# Side-chain substitutions in a minibinder against a bacterial tail-specific protease domain

The target, a bacterial tail-specific protease domain-containing protein, poses a problem of mixed chemistry. Its binding site combines a β-strand whose backbone can pair with another strand, hydrophobic helix faces that need close packing, and polar and acidic groups that are costly to bury without partners. All structures and binding effects described here are computed, not measured.

Target sequence: MRGNSGGYLEAAVYVTSRWIGEDVITIEQDSKGEQENFYGQGKKSLDGIPTIVLINQGTASGSEIVAGALRDYGMAETVGMQTFGKGSVQQMENLKDGSAVKITVAEWLTPNGTSFNENGLAPDYEVEMTGDDYNEDRDPQLDKALEILLTN

Starting binder, 92 residues: SRDDRRIVVIIPLFNDDDTDVVLLFRFPPDKERAELLRELVRKYLRVFDDAEDDEELEEVVDELADEAAPAGFELFAVFRFDGKAVVLIDDD

Predicted structure:
């Protein structure tokens, strides 16, 4: 994961920078409790634009970083369902017998220091997607997001 | 006035095995566009789900961007969180 994790972290930082500029996007906290801040790398070109992030049980990792940062800074609200809670930084370790195991070496925190590992992020506006919604091509989560954005 | 106003919706797709695709649309706040956006996202949700590698994903992104622009949606960013990002940023 960490070998290519610069990609998803870098992407999350890049996206979020458009709202928050050079401020802290996420924090990596290791098992000893030592923290490393990851800063935005861009202009606040989208600061002030009304923004909604859709989230659900499948939302994980990089998407949780983006959602958590934008919400912590008040740049976006979230609509949908509780996220998966995949906020661990993992490293693959090869074993003598040729097998491998993933070892968690750190966790991601939001800019306010909130861990979303295992618990995920709760939505600001909880909206379920039912089996009937899926089968009938309805998207109440997107509908709610647009309702909020169109009335502001 | 509302003439120049834009809104952003961030829509994550593909969420198994730490692979996320995130779509970022910027567009004028317009009720007719809400239905069109839903239809567009629905159409491409299954196409994104079926993409097997980075090259197929990039082709899908190009197709989505080409379809979105005439409909009035600016797809201005697409990200994969497994180590590559496909980015369609409008710096202006």

In the starting model, the binder's first strand pairs with the target's strand through backbone hydrogen bonds from binder Val8 and Ile10. Each candidate is made from, and compared with, the reference, meaning the best design so far. Substitutions always refer to the binder.

## Pro29→Met + Phe79→Arg

Loop residue Pro29 grazes target Leu150, while Phe79, in the third strand, rests on target Ala11 and Val15. Modelled in complex, the candidate is seemingly no different as a binder and is not retained.

The binder shifts. Met29 lies against target Leu149 and Leu150, and Arg79 finds no lasting partner. One hydrophobic contact may compensate for the loss of another.

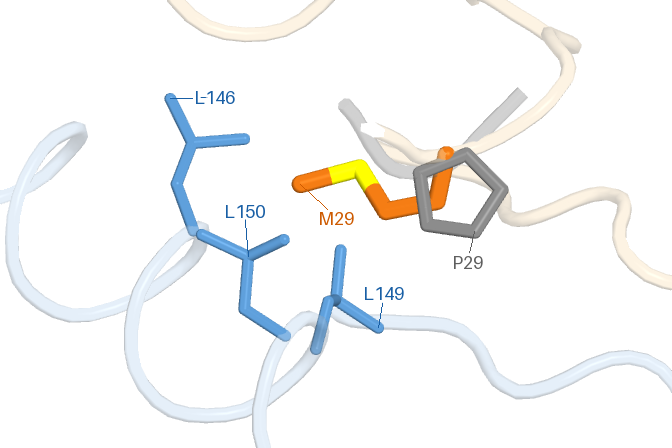
Pro29→Met beside target Leu146, Leu149 and Leu150, with the old side chain gray, the new one orange and target residues blue. The close-ups each come from a single predicted structure, whose polar contacts are dashed; some don't hold up in repeat predictions, and the text doesn't count them.

## Asp82→Thr + Ala85→Tyr

Asp82, in a loop, has no stable target contact, and Ala85, in the fourth strand, only brushes target Ala11. Against the reference, the candidate loses on predicted affinity and is dropped.

Thr82 just reaches target Asn4, and Tyr85 engages nothing consistently. Contacts with target Ile49 and Leu146 are lost elsewhere, for reasons the local changes do not explain.

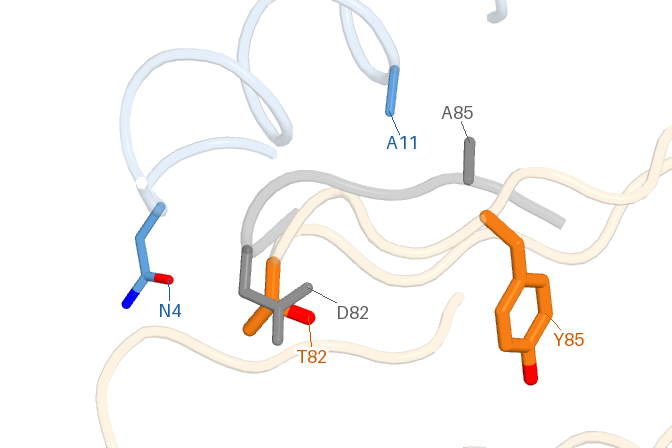
Asp82→Thr + Ala85→Tyr with target Asn4 and Ala11.

## Val8→Leu + Phe27→Met

Besides pairing with the target's backbone, Val8 nestles among target Trp19, Ile49 and Thr51. Phe27, in the second strand, covers target Leu146. Predicted binding deteriorates, and the reference stands.

The complex cannot be modelled with confidence, so the new contacts are unknown. Leucine is larger than valine and less suited to strands, which could disturb the pairing, but Met27 may equally be responsible.

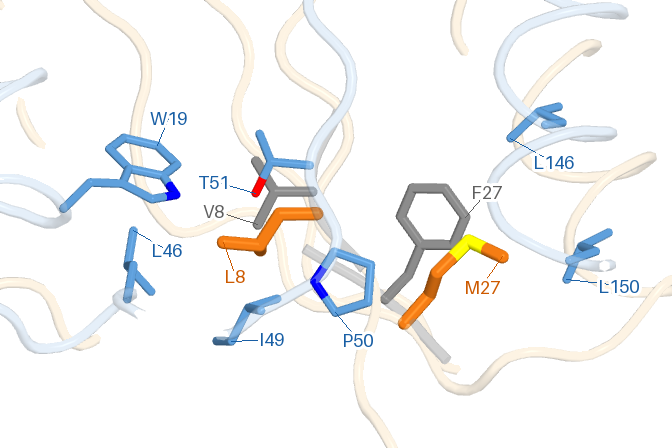
Val8→Leu + Phe27→Met amid target residues including Trp19, Ile49, Thr51 and Leu146.

## Arg38→Tyr

Arg38, in the binder's first helix, forms a salt bridge with target Asp143 and lies along Asp139 and Leu142. The candidate's predicted binding is judged far worse, and it is discarded.

No reliable binding arrangement emerges. A bulky, rigid ring plausibly fits poorly in the space that the flexible arginine occupies.

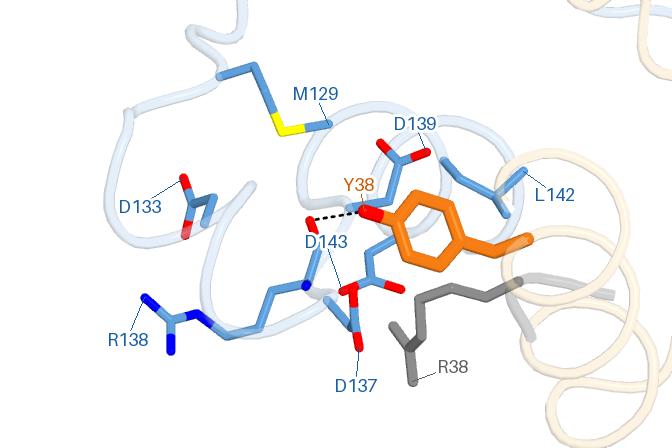
Arg38→Tyr near target Asp139, Leu142 and Asp143.

## Asp20→Glu

Asp20, in the second strand, hydrogen-bonds to target Ser63. The computed effect on binding is strongly positive, and the candidate becomes the reference.

Glu20 sits against Ser63 and bonds to its backbone as well as its side chain. The extra methylene probably brings the carboxylate within reach of both. The binder's first helix also gains contacts with target Leu142 and Tyr134, although the salt bridge from binder Asp18 to target Lys86 is lost in this model.

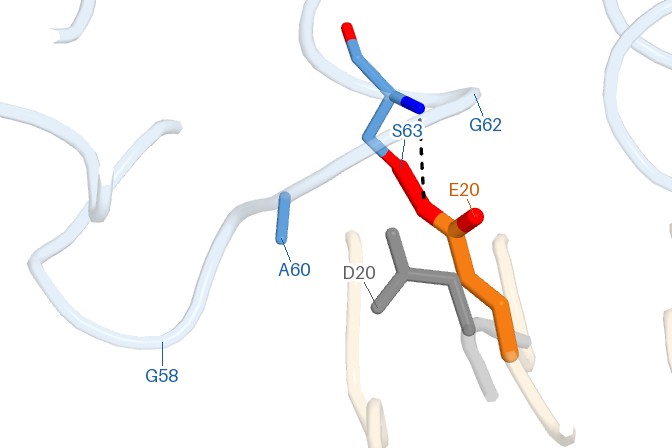
Asp20→Glu with target Gly58, Ala60, Gly62 and Ser63.

## Ile7→Leu + Asp90→Leu

Ile7, in the first strand, contacts target Pro50 and Leu149, whereas loop residue Asp90 has no regular partner. The pair sharply reduces predicted binding and is not kept.

The binder moves, placing Leu7 against target Ile52, while Leu90 stays unengaged. Binder Val8 loses its backbone bond to target Pro50 and its packing with Ile49 and Thr51. Disturbed strand pairing is a likely cause, though neither substitution is tested alone.

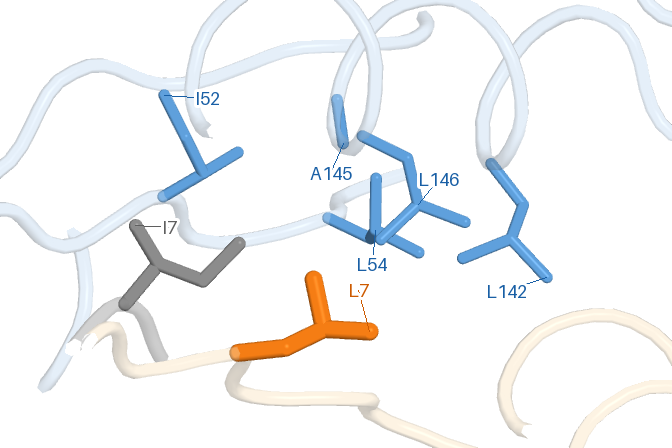
Ile7→Leu near target Ile52, Leu54 and Leu146, with the old binder superimposed on the new pose.

## Phe14→Thr + Leu45→Arg

Phe14, in the first strand, makes no persistent target contact, and Leu45, in the first helix, leans on target Tyr134. The candidate is seemingly a stronger binder in the model, and both substitutions are carried forward.

Arg45 keeps the Tyr134 contact and adds a salt bridge to target Asp139. Thr14 lightly touches target Gly58, and binder Glu20 gains a bond to the backbone of target Ala60. Arginine's aliphatic stem and charged tip appear to suit an aromatic residue beside an acid, but either substitution could account for the gain.

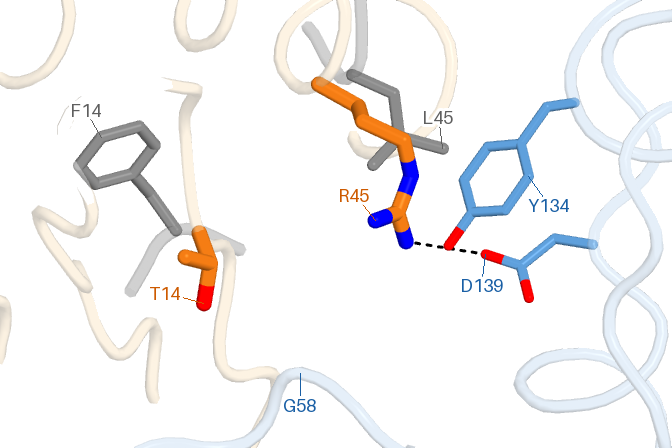
Phe14→Thr + Leu45→Arg with target Gly58, Tyr134 and Asp139.

## Arg6→Trp + Ile7→Phe

Loop residue Arg6 lies against target Ile49, and Ile7 against target Pro50 and Leu149. This candidate loses to the reference on expected affinity and is set aside.

Both aromatic residues keep their predecessors' partners, but binder Val8 and Arg26 lose contact with target Ile49. The added bulk may crowd this end of the paired strands.

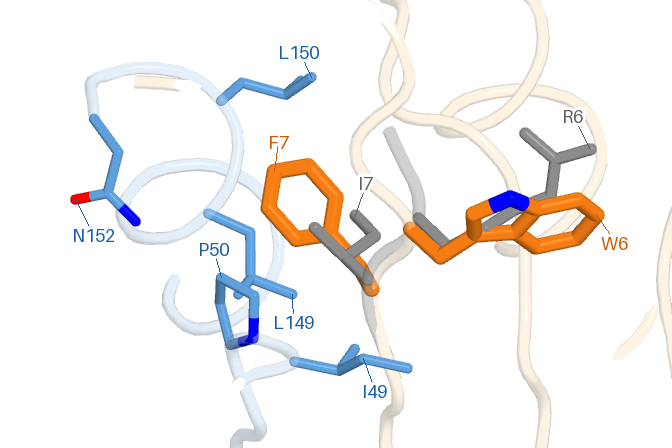
Arg6→Trp + Ile7→Phe near target Ile49, Pro50 and Leu149.

## Ile7→Phe + Ile10→Gln

Ile7 again starts against target Pro50 and Leu149. Ile10 contacts target Trp19, Thr51 and Val53 and bonds to the backbone of Ile52 and Leu54. Modelled binding deteriorates greatly, so the reference is unchanged.

Phe7 now meets target Thr51. Gln10 touches target Val53 and Ser63 but lacks the backbone bonds, and binder Val8 loses its bond to target Pro50. The loss exceeds that of the previous Phe7 candidate, suggesting that a polar residue is ill suited to the hydrophobic surroundings of position 10.

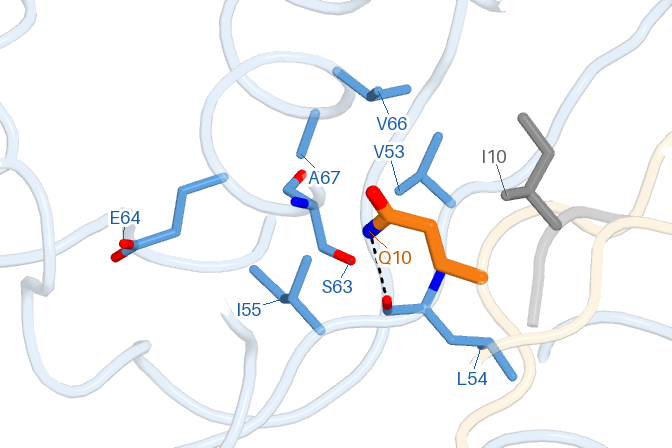
Ile10→Gln among target residues including Val53, Leu54, Ser63 and Val66.

## Ile10→Arg + Phe79→Ala

Ile10 sits within the strand pairing, and Phe79 covers target Ala11 and Val15. Computed binding is judged far worse than that of the reference, which stays.

In a displaced complex, Arg10 hydrogen-bonds to target Thr59 and the Leu54 backbone instead of packing with Trp19, Thr51 and Val53. Ala79 retains only a marginal contact with target Val15. The new polar bonds apparently cannot replace the hydrophobic packing lost at both positions.

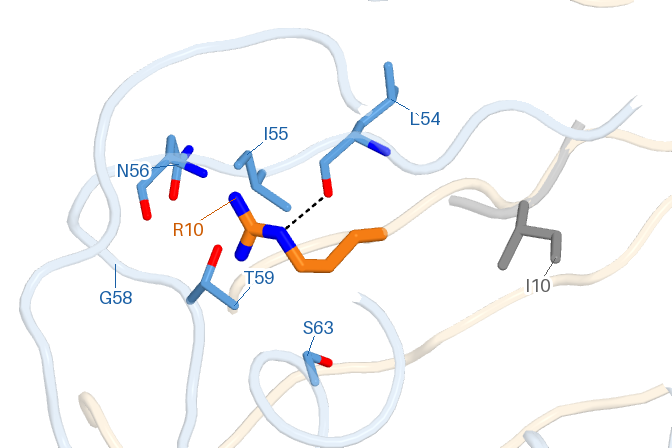
Ile10→Arg near target Leu54, Gly58 and Thr59, with the old binder superimposed on the new pose.

## Val22→Leu

Val22, in the second strand, only skims target Ser63. The predicted effect on binding is about neutral, and the candidate is not adopted.

Leu22 extends toward target Val66, but its contacts there and with Ser63 are probably too light to matter.

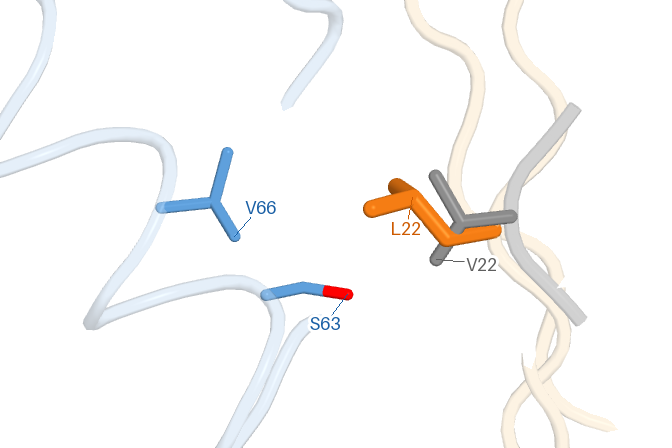
Val22→Leu beside target Ser63 and Val66.

## Val22→Leu + Arg80→Met

Val22 has its faint contact with target Ser63, and loop residue Arg80 has no settled target contact. Together the substitutions improve predicted binding, and the candidate becomes the reference.

Met80 fits against target Ala11, Ala12 and Gly62 and forms a backbone hydrogen bond with Tyr8. Leu22 now sits firmly against target Val15 and Val66. Because Leu22 alone is neutral, the gain appears to require Met80, possibly in cooperation with it. An uncharged, flexible chain plausibly suits this surface of small residues.

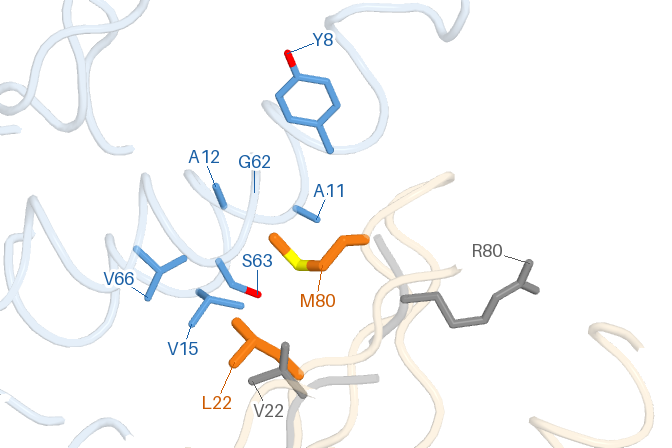
Val22→Leu + Arg80→Met with target residues including Tyr8, Ala11, Ala12, Val15, Gly62 and Val66.

## Ser1→His + Arg6→Glu

Terminal Ser1 has no consistent partner, and Arg6 by now only grazes target Ile49 and Pro50. The modelled candidate is seemingly no different as a binder and is not taken forward.

His1 remains free and Glu6 keeps the same weak contacts. Tolerance of the charge reversal suggests that charge at position 6 matters little.

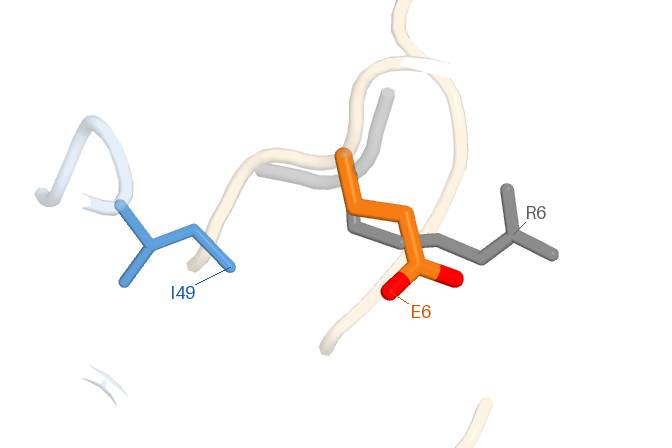
Arg6→Glu beside target Ile49.

## Glu74→Ser

Glu74, in the third strand, does not regularly touch the target. The candidate roughly ties with the reference on predicted affinity and does not replace it.

Ser74 is equally uninvolved, as expected outside the interface. Scattered contacts appear and disappear elsewhere with little net effect.

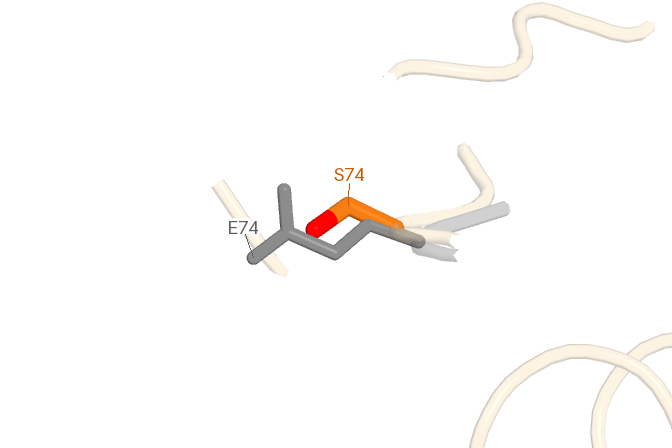
Glu74→Ser, with no target residue close enough to be drawn.

## Leu22→Met + Arg38→Ile

Leu22 contacts target Val15 and Val66, while Arg38 bridges to target Asp143 and lies along Leu146. Computed binding persists essentially unchanged, and the reference is kept.

Met22 retains both partners and adds target Ser63. Ile38 gives up the salt bridge and rests on target Leu142 and Leu146. The bridge thus appears dispensable in this setting, so the earlier Tyr38 result more likely reflects shape than lost charge.

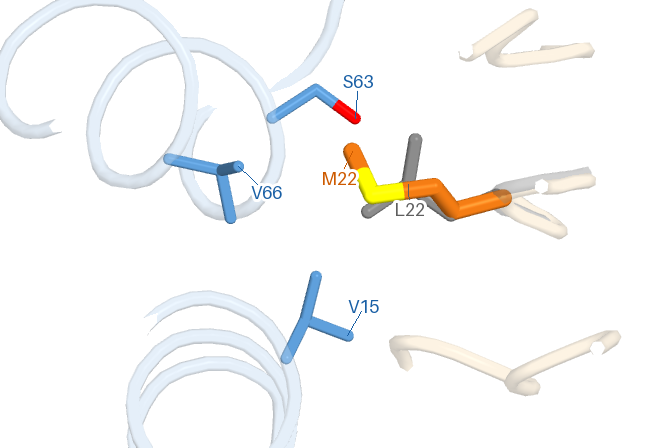
Leu22→Met with target Val15, Ser63 and Val66.

## The final design

The best design carries Phe14→Thr + Asp20→Glu + Val22→Leu + Leu45→Arg + Arg80→Met. It is predicted to bind far better than the starting binder, with a confidently modelled interface.

Final sequence: SRDDRRIVVIIPLTNDDDTEVLLLFRFPPDKERAELLRELVRKYRRVFDDAEDDEELEEVVDELADEAAPAGFELFAVFMFDGKAVVLIDDD

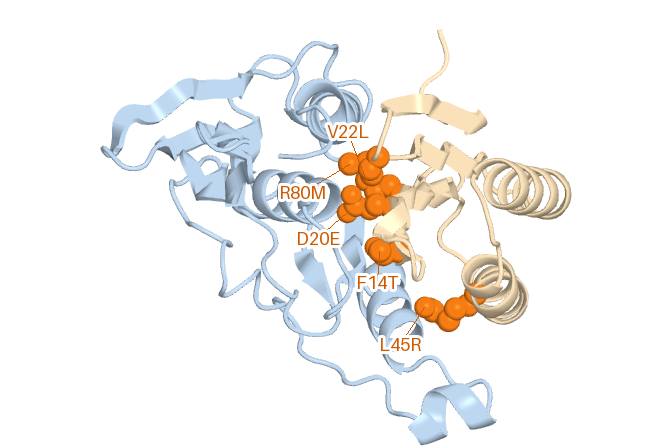
The final complex, with the target pale blue, the binder pale orange and side chains that differ from the start as orange spheres.

## What the target asks of a binder

The predictions favor an intact strand pairing along target Pro50 to Leu54, with β-branched hydrophobic side chains at binder Ile7, Val8 and Ile10. Every candidate that alters these positions has weaker predicted binding, although each includes a second substitution. Aromatic bulk at binder positions 6 and 7 and polar or charged residues at position 10 are best avoided.

Around that core, the models favor glutamate at binder position 20, long enough to bond with both the side chain and backbone of target Ser63. They also favor methionine at 80 against target Ala11, Ala12 and Gly62, with leucine or perhaps methionine at 22 against target Val15 and Val66. Arginine at 45, spanning target Tyr134 and Asp139, is favored together with threonine at 14, which bonds to the target Gly58 backbone in the final model.

Target Leu142 and Leu146 are covered by nonpolar groups from binder Phe27 and the first helix. There, position 38 appears to accept arginine or isoleucine, whereas tyrosine is strongly disfavored. The substitutions tried at peripheral binder positions 1 and 74 offer no predicted gain.